Antibody Fv variants against a DUF4168 domain-containing protein

The target was a DUF4168 domain-containing protein from the Bacteroidota/Chlorobiota group.

Target sequence: MLLLVAAVSVTVASAQSNPSASLAPAPQQPVTIKPKMKLADVKAVANFIQGVELRGTEVDAYLDTRKVLMDASEAATKASKKDEDVVSVEMRLDQAQNLFTLMQRGSLKGAEAEKWREIVQSLQDAVKAEQDKKK

Starting Fv, with heavy (H:) and light (L:) chains each numbered sequentially: VH: EVQLVQSGAEVKKPGASVKVSCKASGYTFTSFPIHWVRQAPGQGLEWIGGISPYYGSAIYRRKFQGRVTMTADTSTSTVYMELSSLRSEDTAVYYCARLNMLTFDYWGQGTLVTVSS VL: DVQVTQSPSSLSASVGDRVTITCRSSQSISEEQSSYLLSWYLHKPGKAPQLLIYEASKRASGVPDRFSGSGSGTDFTLTISSLQPEDFATYYCMQYDGSPFTFGQGTKVEIK

Predicted complex (target, then binder):
Amino acid sequence: MLLLVAAVSVTVASAQSNPSASLAPAPQQPVTIKPKMKLADVKAVANFIQGVELRGTEVDAYLDTRKVLMDASEAATKASKKDEDVVSVEMRLDQAQNLFTLMQRGSLKGAEAEKWREIVQSLQDAVKAEQDKKK
Amino acid sequence: EVQLVQSGAEVKKPGASVKVSCKASGYTFTSFPIHWVRQAPGQGLEWIGGISPYYGSAIYRRKFQGRVTMTADTSTSTVYMELSSLRSEDTAVYYCARLNMLTFDYWGQGTLVTVSS
Amino acid sequence: DVQVTQSPSSLSASVGDRVTITCRSSQSISEEQSSYLLSWYLHKPGKAPQLLIYEASKRASGVPDRFSGSGSGTDFTLTISSLQPEDFATYYCMQYDGSPFTFGQGTKVEIK
């Protein structure tokens, strides 16, 4: 699939000394977290969210979230990790909340409930840990 | 500390529009969606919609679709809610609230919007 | 849309009383997950709402342990084990298992 998004030039408030150009603040740096989950669970969640119904305004958030999971899975595979290995999945804090929302939107079978609870708890723990650092 | 500070009370005539602001501080603005909830006099709480400041994309309750617009300005860490074609039943206190893992953990102080002839 | 209906609409109670408020969802909130996506808020006139309980039974930070939540499926309960003077307020449940988020109509708790 050809990505239609042009390469985005990151516009950062310049460190250069141009007083007349100080019209915009520096872009906020994204806050990131690293929830831990089994590689098998990363793959399972990536597959699960593909089945969730989306509104058109949610497409970019979905694609970014899926990419995070796919990239983590690919990196783990290149590092010879096995499905039972625990890996860290780096994501922005807003992506973590988007993933949580996507996971709540679908339906699961009863046999999957404890695994789902573990994944959700890991995500929530990582978000809370980051919020506690800001205090 | 996390704070959400809203603009002041508004008095409007039917058919006009109102734009309420919500300025966030004490956290990374783009990390959390901001939603809007209102309370009409003598009524309970009613969810209106929410916006992701990271993507600038919004979702609206069907009842408000077509009359409400939410925007975010990351340079000022401020969300705006504009409600158009105002009616007397739009008289309410409007709250912004931060969405954290599908719960509203911090709320603004509220903005009274009065729609009267 | 999923509706949530609270009972009672209002009640009067004395300090020290046990107060129970119920919330019924028009659709079952998923019980196959370990968490039920229902929350409780306290709202006093002139103040912003305050989160008390999330995921049906978890207390938000700083909420006294006299507040507890329980329930599953369609029926959920907020309990105040020993009512205090500061607990005079209107209480709302909100379901967030699906869009739109919907609140109950509120329960006004009056202190005798």

All structures and binding effects here were model predictions, and experiments might show something different.

The first candidate, H:N100→K in CDR-H3, was predicted to be strongly deleterious. The asparagine had hydrogen-bonded to target Q131, whereas the lysine variant could not be placed reliably on the target. A long, charged side chain may have been hard to accommodate here. The starting Fv remained the working design.

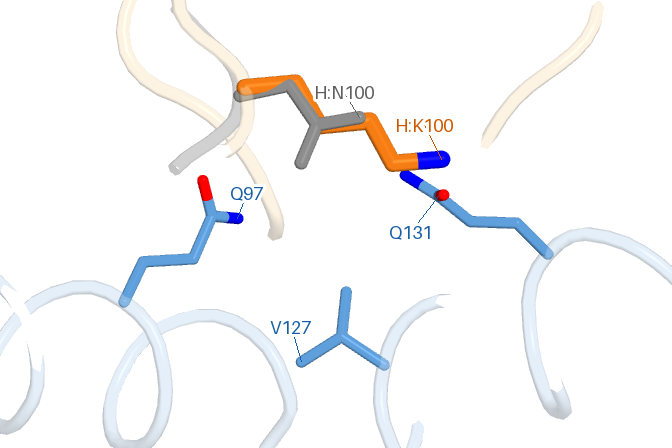
H:N100→K laid onto the earlier pose, with the old side chain in gray, the new in orange, and target Q97, V127 and Q131 in blue. Each close-up shows one of several predicted models, with close polar atoms joined by dashes; the text counts only contacts that most of the models share.

L:P100→Q in CDR-L3 came out ahead in the prediction and became the working design. The proline had made no lasting contact, and the glutamine only grazed target R55. The pose shifted, however, and CDR-L1 gained contacts: L:E32 packed against target L108 and formed a salt bridge with target R117, while L:Q33 hydrogen-bonded to the backbone of target M103. The benefit was probably indirect, with removal of the proline letting the light chain settle differently.

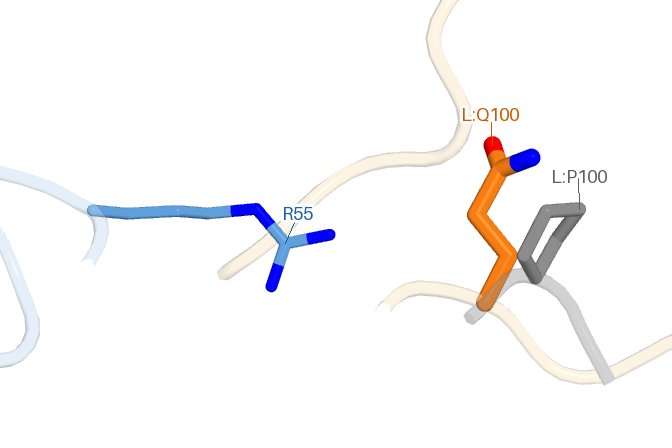
L:P100→Q beside target R55.

With H:S31→T in CDR-H1, predicted affinity was much lower. Both residues lay against target L93, and the threonine added a backbone hydrogen bond to target Q97. But the pose moved, costing the H:Y55 packing with target D60, the H:N100 hydrogen bond to target Q97 and the L:E32 salt bridge. Making room for the extra methyl group may have displaced the wider interface.

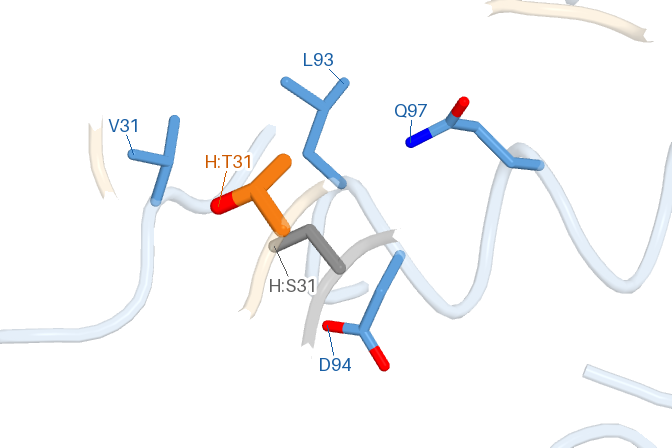
H:S31→T with target V31, L93, D94 and Q97.

H:P33→Q, in the same loop, was predicted to be beneficial and was carried forward. The glutamine brushed target N98, where the proline had made no steady contact. The backbone of H:S31 regained a hydrogen bond to target Q97 seen in the starting Fv, while H:N100 lost its bond to that residue. Proline restricts the backbone, so replacing it may have let CDR-H1 sit better against the target helix.

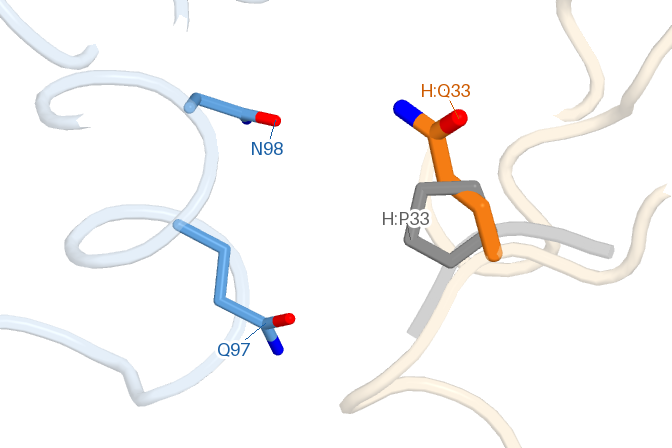
H:P33→Q near target Q97 and N98.

The next candidate, H:Y55→H in CDR-H2, came out behind in the prediction. The tyrosine had rested on target D60, A61 and D64 and hydrogen-bonded to target D64 and R92. Histidine kept much of this but lost the packing against D64 and the bond to R92, and H:S57 stopped packing against target T57. The smaller ring seemed unable to span the gap between the target's helix and loop.

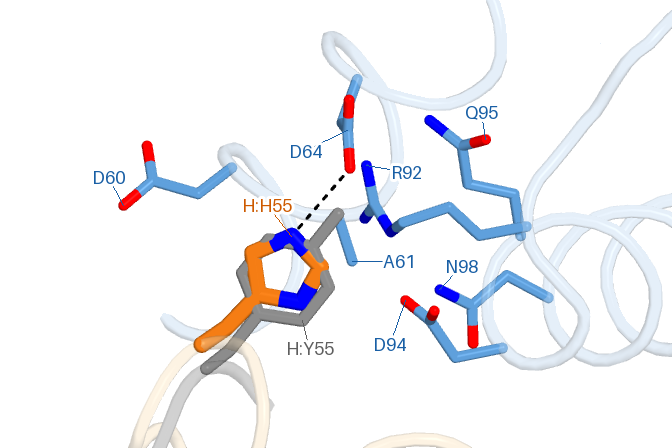
H:Y55→H among target D60, A61, D64 and R92.

The neighbouring mutation H:Y54→Q was predicted to be neutral and was not kept. Glutamine stayed against target D94 but gave up the tyrosine's packing and hydrogen bond with target R92. Elsewhere, L:Y96 exchanged its hydrogen bond to target R105 for packing. Contact with target R92 appeared dispensable from this position.

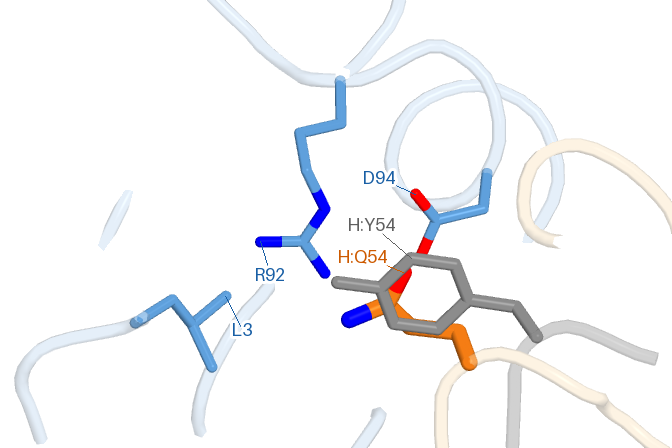
H:Y54→Q with target R92 and D94.

H:Q33→L left predicted affinity about the same, so the working design kept glutamine. Leucine lost the faint contact with target N98 and made no steady one in its place. That polar and nonpolar residues did equally well suggested that the earlier gain here came from removing proline.

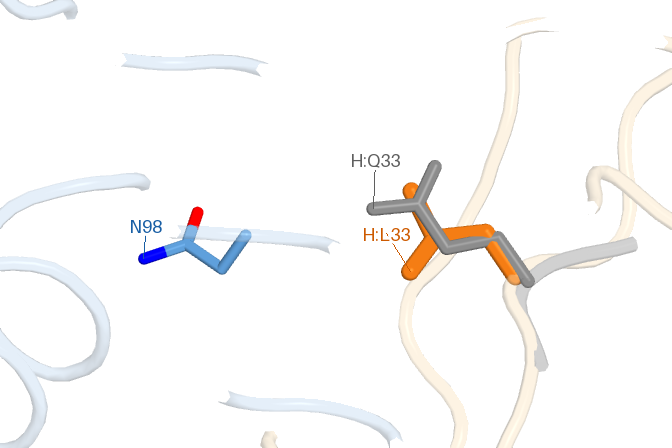
H:Q33→L beside target N98.

H:N100→L was predicted to be advantageous and joined the working design. By this stage the asparagine had no hydrogen bond to the target and only skimmed its Q97, V127 and Q131. Leucine lightly touched target Q97 and V127, and L:E32 lost its packing against target A113, so the contacts did not explain the gain. One possibility was that this partly enclosed site preferred a nonpolar residue to an unpaired amide, which would also fit the poor result with lysine.

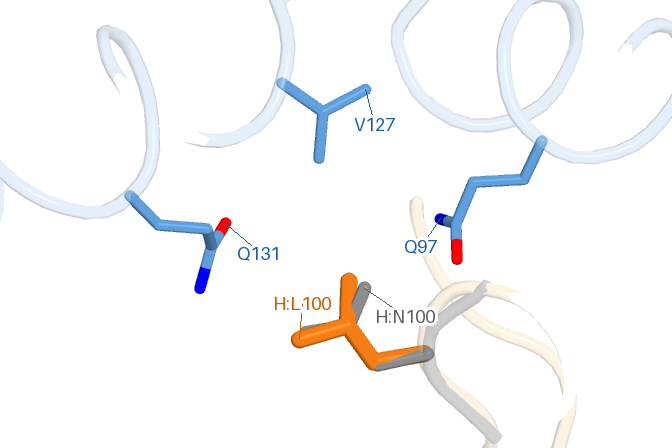
H:N100→L with target Q97, V127 and Q131.

H:F32→L in CDR-H1 fell far behind in the prediction. The phenylalanine had packed against target L93, Q97 and Q131, and leucine no longer reached Q131. H:S31 lost its backbone bond to target Q97, and H:S57 lost its hold on target T57. New contacts from other heavy-chain residues to target L2, A6 and V31 did not compensate. The broad aromatic ring probably helped seat the heavy chain across the target's helices.

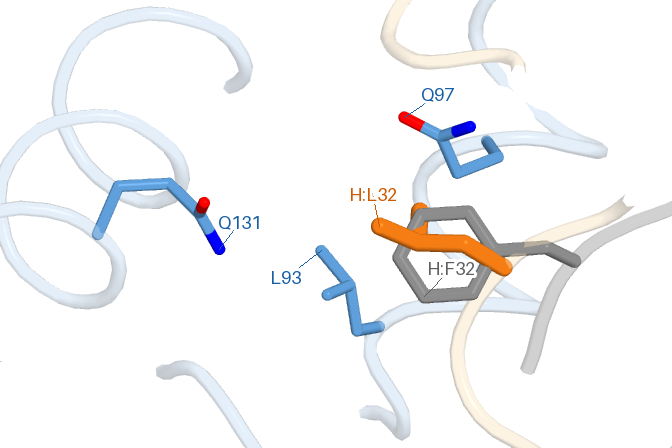
H:F32→L among target L93, Q97 and Q131.

In CDR-L1, L:Y36→V was predicted to be tolerated, with no clear gain, and was not retained. The tyrosine had covered target F100, W116, V120 and Q124, of which valine reached only F100. New packing of H:M101 against target L123 and of L:E32 against target A113 may have offset the loss, or the ring may have contributed less than its footprint implied.

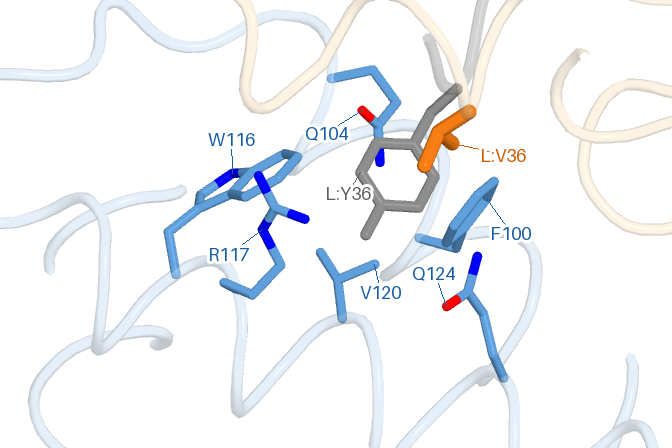
L:Y36→V facing target F100, W116, V120 and Q124.

The candidate carrying H:T28→N in CDR-H1 came out level in the prediction, and threonine stayed. Asparagine preserved the packing against target V31 and added a hydrogen bond to the backbone of target Q29, while H:S57 lost its bond to the backbone of target T57. These changes may have cancelled, and a new hydrogen bond often adds little when it merely replaces one to water.

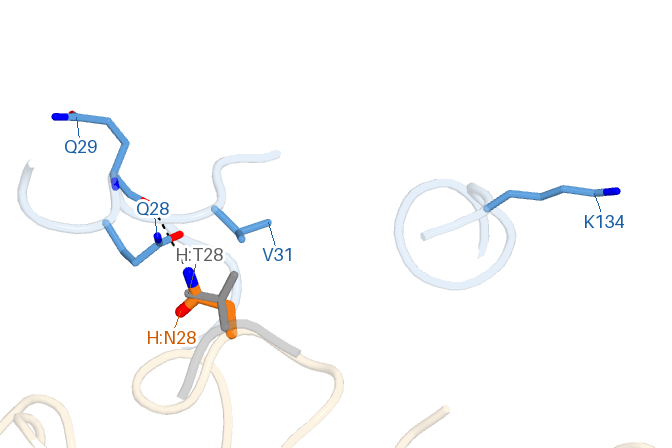
H:T28→N with target Q28, Q29, V31 and K134.

H:L102→V in CDR-H3 was predicted to be severely damaging. Leucine had lain across target F100, T101 and Q104, but the shorter, β-branched valine reached only F100. H:S31 lost its bond to target Q97 and engaged target V31 instead, while H:F32 stopped packing against target Q97 and H:M101 against target Q124. Leucine's reach along this helix appeared to hold the surrounding interface in register.

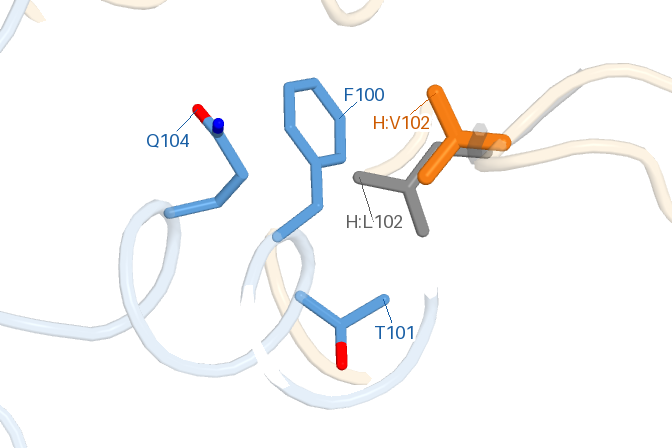
H:L102→V against target F100, T101 and Q104.

For H:Y27→K in CDR-H1, predicted affinity was far lower. Either residue made only glancing contact with target Q28, so direct contacts did not account for the result. Farther away, H:S57 lost its bond to the backbone of target T57, and H:I59 came off target E58. An aromatic residue at this position often supports the fold of CDR-H1, a role lysine may have been unable to fill.

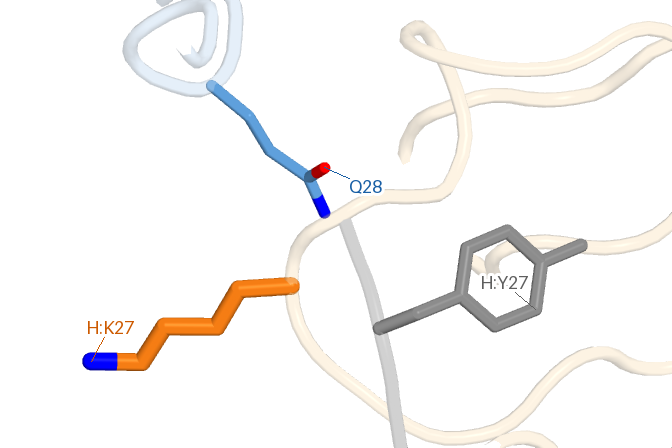
H:Y27→K near target Q28, with the old binder laid onto the new pose.

L:Y36→K was predicted to be neutral, leaving the working design unchanged. Lysine replaced the tyrosine's largely hydrophobic contacts with packing against target Q104 and a hydrogen bond to target Q124, and L:E32 came away from target L108. Together with the valine result, this suggested a permissive site where nonpolar and polar partners were both within reach.

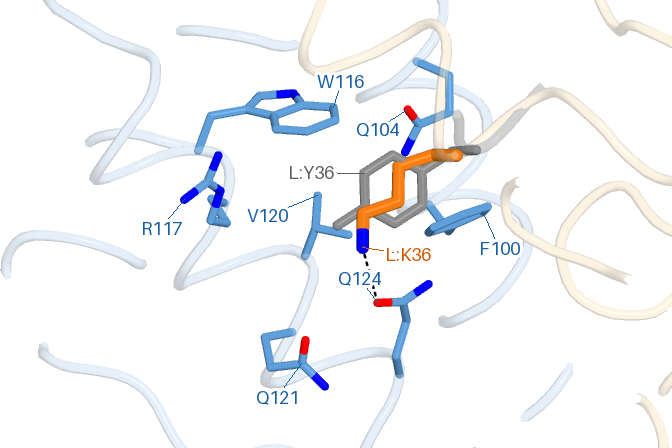
L:Y36→K with target F100, Q104, W116, V120 and Q124.

H:R98→Y, at the base of CDR-H3, was predicted to be highly deleterious. Arginine and tyrosine alike scarcely reached target Q131, yet the pose shifted. The contacts offered no explanation, but arginine here commonly braces CDR-H3 within an antibody, and losing it may have changed how the loop was presented.

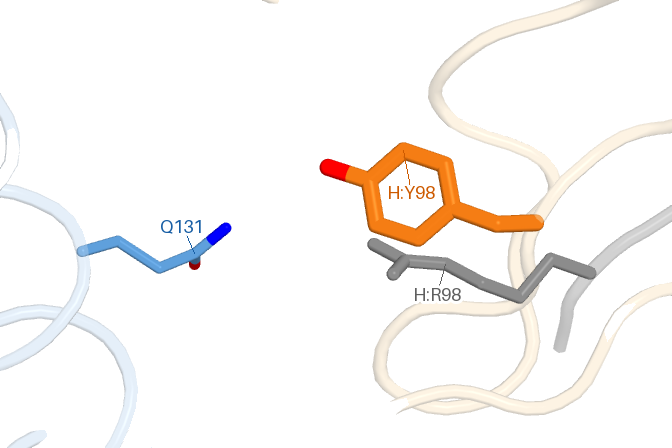
H:R98→Y beside target Q131.

The best design overall combined L:P100→Q, H:P33→Q and H:N100→L. Its predicted affinity was much higher than that of the starting Fv, and its interface was modelled with confidence.

Final Fv: VH: EVQLVQSGAEVKKPGASVKVSCKASGYTFTSFQIHWVRQAPGQGLEWIGGISPYYGSAIYRRKFQGRVTMTADTSTSTVYMELSSLRSEDTAVYYCARLLMLTFDYWGQGTLVTVSS VL: DVQVTQSPSSLSASVGDRVTITCRSSQSISEEQSSYLLSWYLHKPGKAPQLLIYEASKRASGVPDRFSGSGSGTDFTLTISSLQPEDFATYYCMQYDGSQFTFGQGTKVEIK

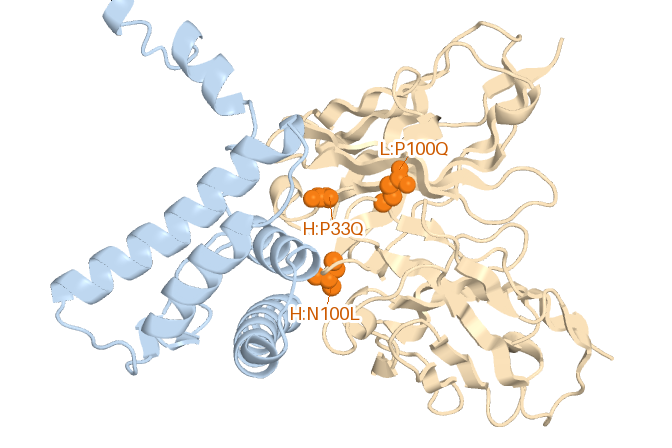
The whole final complex, with the target in pale blue, the binder in pale orange and the side chains that differ from the start as orange spheres.

The predictions favored a binder that laid aromatic and nonpolar side chains along the target helix from L93 to Q104. The aromatic ring of H:F32 and the full length of H:L102 appeared central, with a small serine preferred at H:31. H:M101, which was never varied, bridged this helix to target Q124 and V127. In CDR-H2, tyrosine was favored at H:55, where it linked target D64 and R92. The light chain extended the modelled interface through the L:E32 salt bridge to target R117 and hydrogen bonds from L:Q33 to the target backbone, though neither position was tested directly.

The predicted gains came at positions with little target contact: glutamine over proline at L:100, glutamine or leucine over proline at H:33, and leucine over asparagine at H:100. H:T28, H:Y54 and L:Y36 accepted the replacements tried and looked the most open to variation. The predictions argued against smaller side chains at H:32, H:55 and H:102, threonine at H:31 and lysine at H:100. They also favored keeping H:Y27 and H:R98, which hardly met the target but may have supported the loops that did.